# A minibinder against a bacterial CENP-V/GFA domain protein

The surface this binder covers, on a bacterial CENP-V/GFA domain-containing protein, runs from a proline-rich tail along an alanine-rich helix to a patch where hydrophobic and charged side chains mingle. The 91-residue binder meets it with two helices and the loop between them. All structures here are predicted, and all verdicts on binding are computed from them rather than measured.

Target sequence: MSKQMKLTGRCLCGAVKFVGTANEPKVAACHCDMCRRWSSGPYFEVSCEDVVFDGEDSIAKFRSSDWAERGFCKKCGSNLFYHLFESSELQMAAGLLDDQSELHLSLQVFVDRKPPFYTLANATKTMTAAEVYAAYAQPPE

Starting binder: SKYNRPGNREKFIRDLKSLHRRMLEWRAAQHEKIEKEGKKQGLTEKEKQEAKKAIDKLFDKYFPLKIKKLLLKYFGIDSEVIVDEIIAALQ

Each mutant changes the binder and is compared with the reference, the best design so far, which at first is the starting binder.

## Along the target's tail and the adjoining helix

What happens with R22→M + A51→Y? This mutant is predicted to bind far worse. In the reference, R22 on the binder's first helix lies against target P140 and hydrogen-bonds to the backbone of target E141, while A51 on the second helix nestles against target A130 and Y133. Methionine cannot make that side-chain bond, and tyrosine may be too bulky, but the mutant has no reliable bound structure and neither change can be singled out.

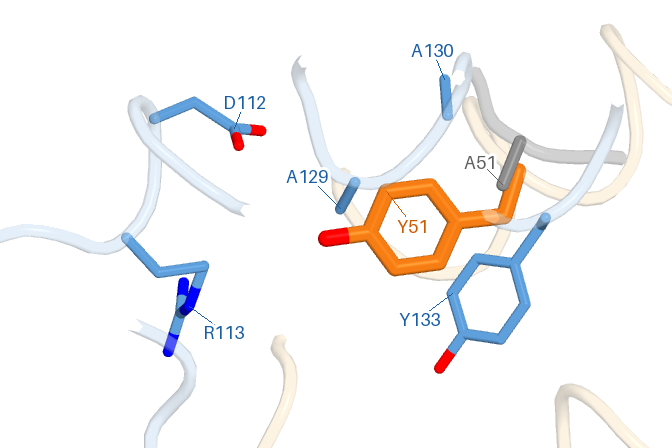
A51→Y near target D112, R113, A129, A130 and Y133, with the old side chain gray, the new one orange and target residues blue. In every panel, a dashed line is a polar contact in that particular model; the text goes by what most predictions agree on, which may be fewer bonds.

How does W26→V + I55→F fare? It ranks far lower. Binder W26, on the first helix, spreads across target A137 through P140 and hydrogen-bonds to the backbone of Q138. Binder I55, on the second, only grazes target Y133, A134 and A137. The model cannot place the mutant with confidence. Losing the broad tryptophan ring is a plausible cause, though crowding by phenylalanine could contribute.

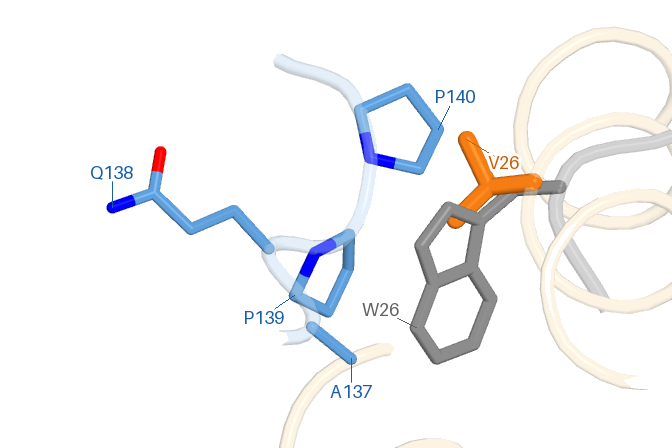
W26→V laid onto the reference's pose, beside target A137, Q138, P139 and P140.

## The binder's loop and the end of its first helix

What does L43→F do in the binder's loop? Predicted binding stays about the same, so leucine is kept. Leucine rests on target R113 and A129, and phenylalanine reaches target F110 as well. Meanwhile binder Q41 trades target F110 for D33, and binder G42 loses its backbone hydrogen bond to target R113. The gains and losses may roughly cancel.

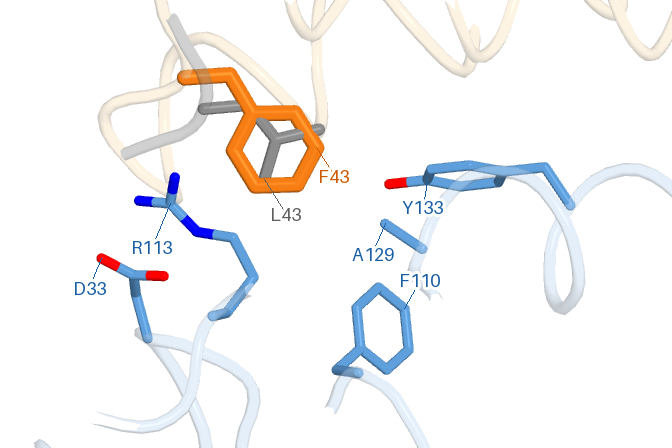
L43→F among target D33, F110, R113, A129 and Y133.

What about reversing a charge with E37→R? The mutant is expected to be a much weaker binder. E37, on the first helix, leans on target W67, and with arginine no dependable complex emerges. The longer, positive side chain may fit poorly here, though the original contact does not explain so large a drop.

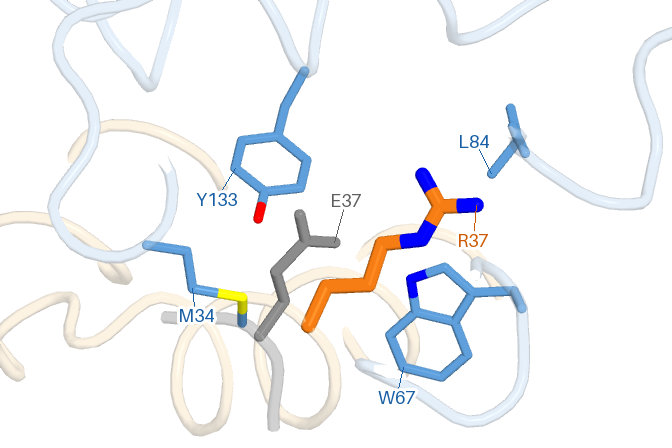
E37→R with target M34, W67, L84 and Y133.

Where does K33→L + K40→R stand? It ranks lower than the reference. On the first helix, K33 lies against target W67, while K40 touches target M34 and hydrogen-bonds to the backbone of target S64. The mutant's placement is uncertain. Leucine may lack the reach of lysine, or arginine's broad charged tip may sit awkwardly by the methionine; the pair cannot tell us which.

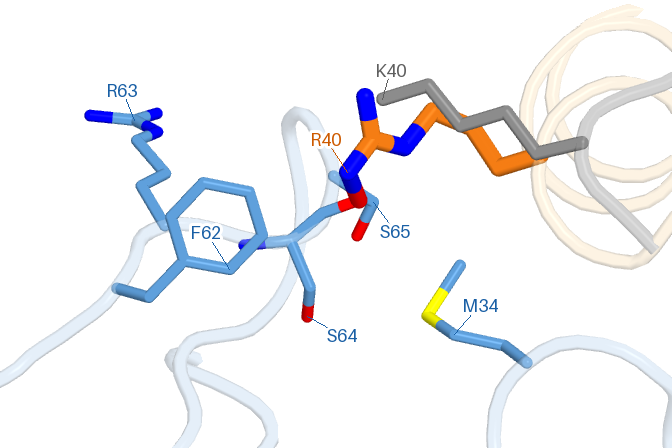
K40→R near target M34, F62, R63, S64 and S65.

## Facing the target's alanines

What follows from L58→W? By the model, this mutant is far less likely to bind. L58, on the second helix, makes a simple hydrophobic contact with target A134. Tryptophan yields no trustworthy bound arrangement, perhaps because an alanine surface brings the target's backbone close and leaves little room for a large, rigid ring.

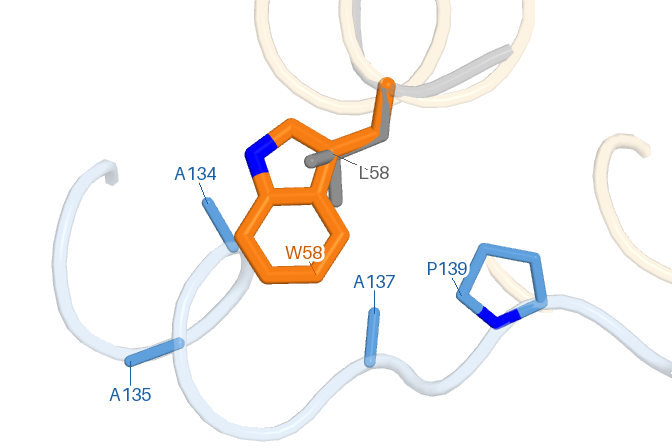
L58→W laid onto the reference's pose, beside target A134, A135, A137 and P139.

How does R22→H + A51→W compare? It is predicted to bind far worse, and the model settles on no convincing complex. Histidine is shorter than arginine and may miss target P140 and the E141 backbone, while tryptophan must fit where alanine meets target A130 and Y133. Both mutants with a large ring at binder position 51 fare badly, which suggests crowding, but both also give up R22.

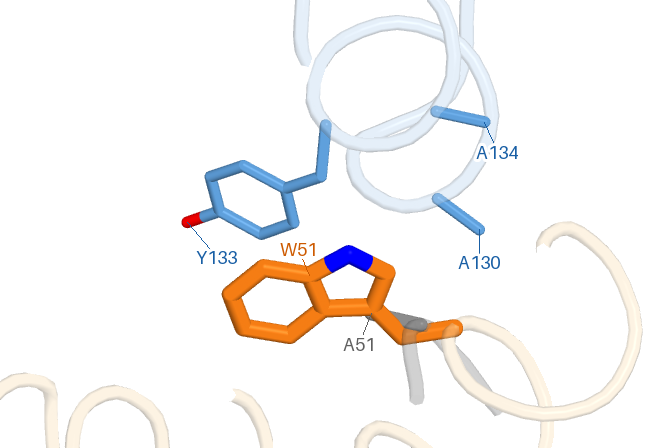
A51→W against target A130, Y133 and A134.

## The two ends of the interface

What is the effect of K40→L + K66→R? This mutant is expected to be a much stronger binder and becomes the reference, carrying both changes forward. On the first helix, L40 gives up lysine's hydrogen bond to target S64 but rests against target M34 and S65. On the second, R66 keeps the bond to the backbone of target P140 and adds contact with target E141.

The neighbors adjust too. Binder G38 gains a backbone hydrogen bond to target Y133, binder Q41 leaves target M34 and bonds backbone to backbone with target D33, and binder L43 reaches target F110. Leucine plausibly suits the nonpolar methionine, and arginine the acidic end of the tail, but their contributions cannot be separated.

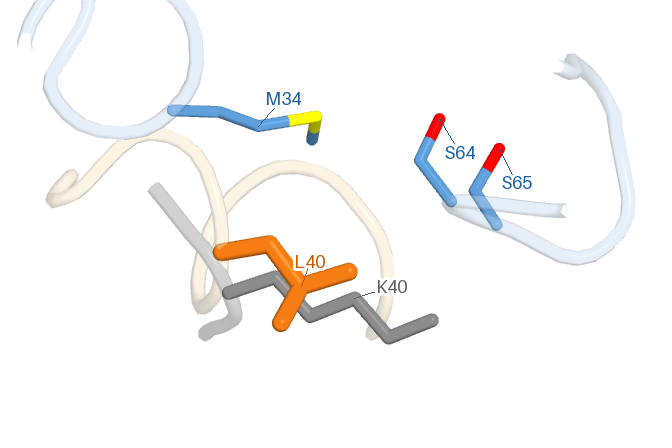
K40→L beside target M34, S64 and S65.

How does the loop respond to L43→Q? The mutant ranks far below the new reference. Leucine sits against target F110, R113 and A129, whereas glutamine only brushes target R113, A129 and Y133. The backbone hydrogen bonds of binder G38 and Q41 disappear as well. A polar amide seems a poor match for this largely nonpolar seat, and may unsettle the surrounding backbone.

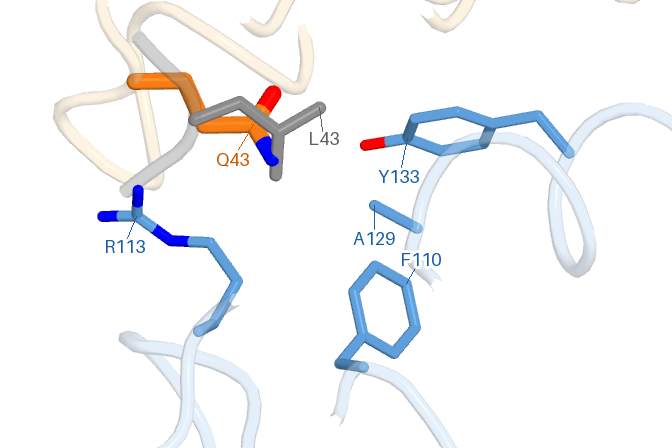
L43→Q among target F110, R113, A129 and Y133.

What does W26→V do on its own? Binding is predicted to be far worse. Tryptophan covers target Q138, P139 and P140 and hydrogen-bonds to the Q138 backbone, while the valine mutant cannot be reliably positioned. Aromatic rings stack well on prolines, and valine offers neither a ring nor a side-chain donor. This change alone could therefore account for the earlier result with I55→F.

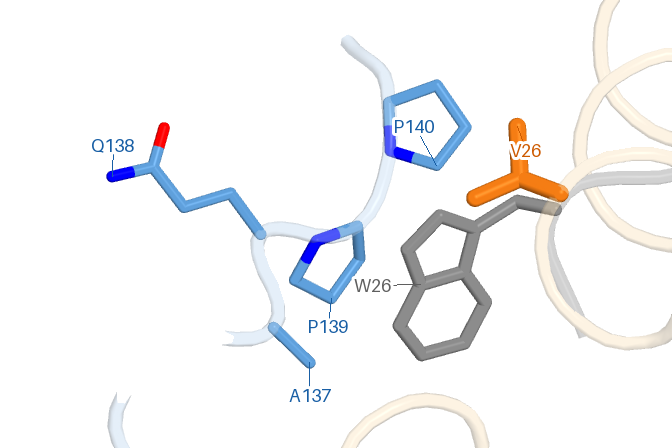
W26→V laid onto the reference's pose, along target A137, Q138, P139 and P140.

What comes of K33→I + R66→Y? The model makes this mutant far less likely to bind. Binder K33 touches target W67 and Y133, but isoleucine reaches only W67. Binder Y66 lies along target P139 to E141 and bonds to the backbone of P139 instead of P140, and binder E37 gains a hydrogen bond to target S65. These contacts do not explain the size of the drop. Removing two positive charges near acidic parts of the target might.

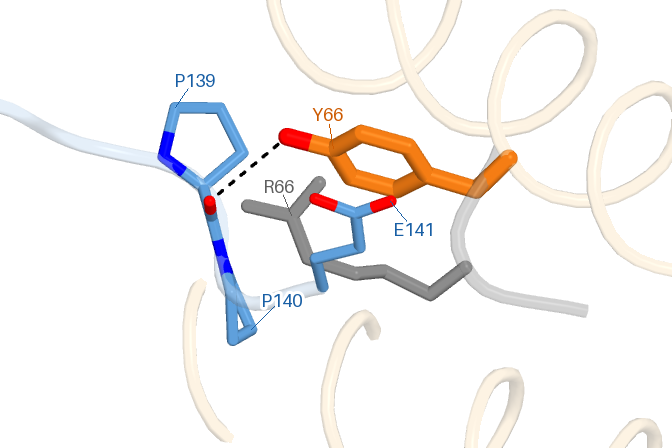
R66→Y beside target P139, P140 and E141.

And L43→V? It is expected to be a weaker binder. Valine keeps contact with target R113 and A129 but falls short of F110. Binder K36 also parts from target W67, and binder G38 loses its bond to target Y133. Taken with phenylalanine and glutamine, this suggests that the loop position needs both nonpolar character and at least leucine's reach.

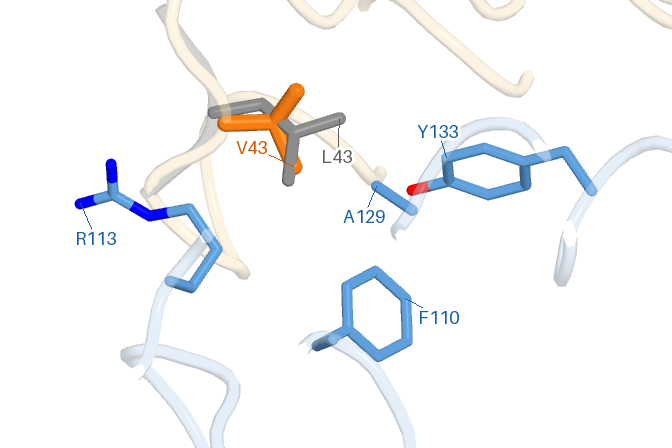
L43→V with target F110, R113, A129 and Y133.

## The middle of the interface

How does L58→R turn out? It ranks far lower. Arginine keeps leucine's contact with target A134 and adds hydrogen bonds to the backbones of target A134 and A137, while binder G38 loses its bond to target Y133. The new bonds may not repay the cost of drawing a charge out of water. Like tryptophan, arginine may also simply be too large here.

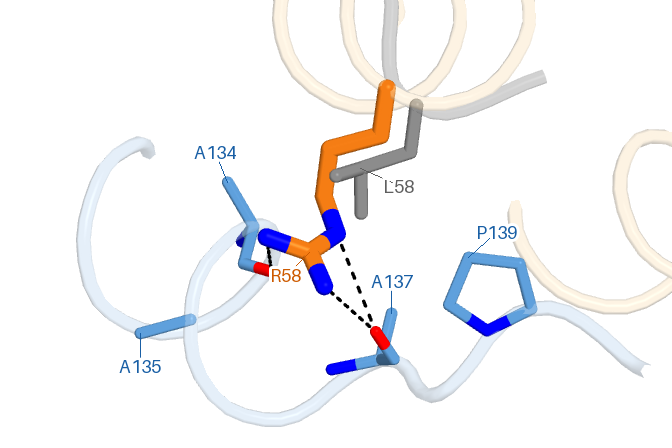
L58→R near target A134, A135, A137 and P139.

What if the change is E37→I? The prediction is for far worse binding. In this reference, binder E37 only skims target W67, Y82 and Y133, yet the isoleucine mutant has no credible bound structure. Such light contacts leave the result unexplained. Since arginine also fares badly, glutamate's charge or shape may matter more than its contacts imply.

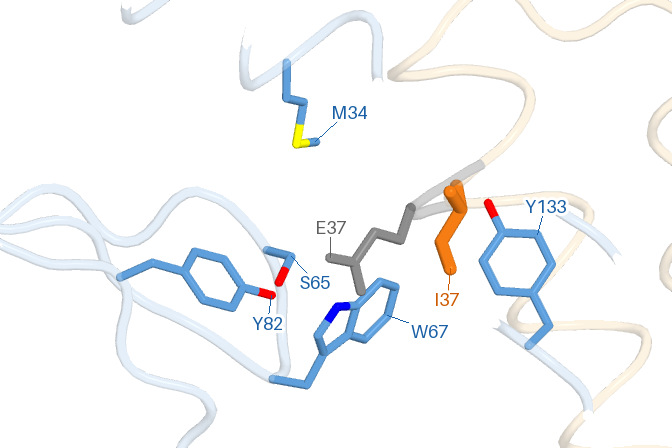
E37→I among target M34, S65, W67, Y82 and Y133.

Where does K33→R land? It is about as likely to bind as the reference, by the model, and lysine stays. Arginine lies against target W67 and Y133 just as lysine does. Both are long and positive, a combination that generally suits aromatic faces and probably makes them interchangeable here.

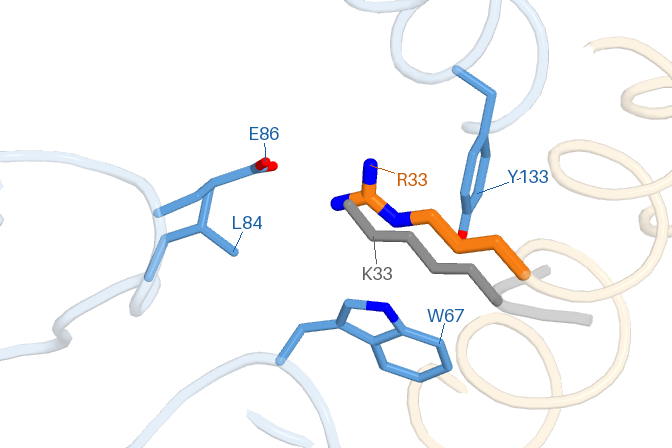
K33→R beside target W67, L84, E86 and Y133.

What is the result of I55→S? A much weaker binder is expected. Isoleucine makes only glancing contact with target Y133, A134 and A137, but with serine the model finds no secure placement. Those contacts explain little. One possibility is that this hydrophobic side chain helps hold the binder's helices in shape, which small, polar serine would do poorly.

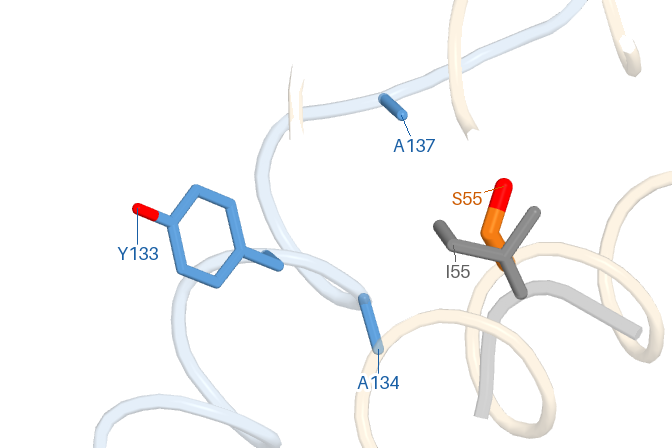
I55→S near target Y133, A134 and A137.

## The target's prolines and its charged edge

What does M23→F bring? The mutant is predicted to bind better and becomes the reference. At this first-helix position, methionine and phenylalanine both rest on target P139 and P140. With the partners unchanged, the gain presumably comes from a better fit, since a flat, rigid ring can lie on prolines more snugly than a flexible chain.

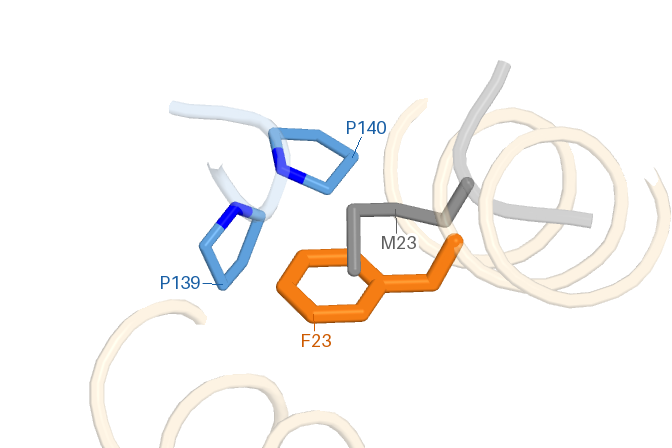
M23→F against target P139 and P140.

What happens with E47→Q? It ranks higher, and the change is kept. E47, on the second helix, forms a salt bridge with target R113 but also sits close to the negative charge of target D112. Glutamine hydrogen-bonds to both R113 and the D112 backbone. A neutral amide apparently serves this mixed pair better, relieving the repulsion while keeping hold of the arginine.

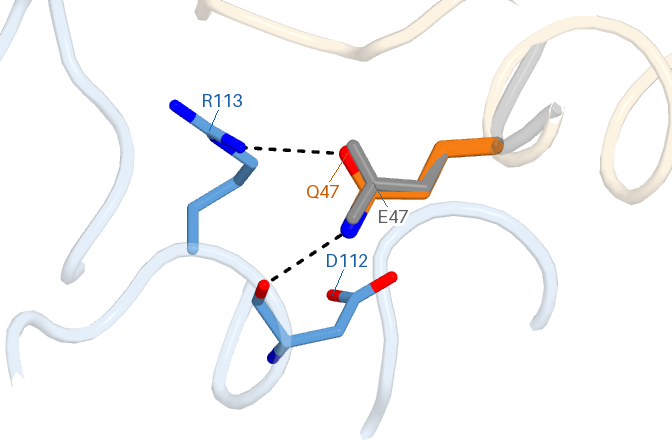
E47→Q beside target D112 and R113.

## The interface as a whole

The best design overall carries M23→F + K40→L + E47→Q + K66→R. It is predicted to bind far better than the starting binder, and its interface is modelled with confidence.

Its sequence: SKYNRPGNREKFIRDLKSLHRRFLEWRAAQHEKIEKEGKLQGLTEKQKQEAKKAIDKLFDKYFPLRIKKLLLKYFGIDSEVIVDEIIAALQ

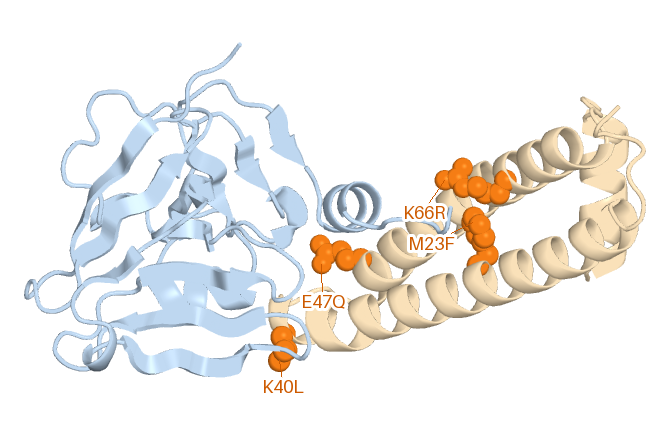
The whole final complex, with the target pale blue, the binder pale orange and side chains that differ from the start as orange spheres.

What does this target want from a binder? At its proline-rich tail, the predictions favor aromatic rings, with binder F23 and W26 over target P139 and P140 and the tryptophan also bonding to the backbone. Binder R22 and R66 supply further hydrogen bonds to the tail, though neither position is tested alone.

Along the target's alanine-rich helix, they favor the modest hydrophobic side chains of binder A51, I55 and L58. Near target W67, they favor lysine or arginine at binder position 33 and glutamate at 37. Binder position 43 does best with leucine or phenylalanine, reaching target F110, and position 47 with a neutral amide facing target D112 and R113. Binder L40, against target M34, is favored at least in combination with R66.

The predictions argue against shrinking binder W26, putting a short or polar residue at 43, serine at 55, or a bulky or charged residue at 58. Large rings at 51 are suspect, though never tried alone. Extra contacts are not enough in themselves: the favored side chains match the size and polarity of the patch they face.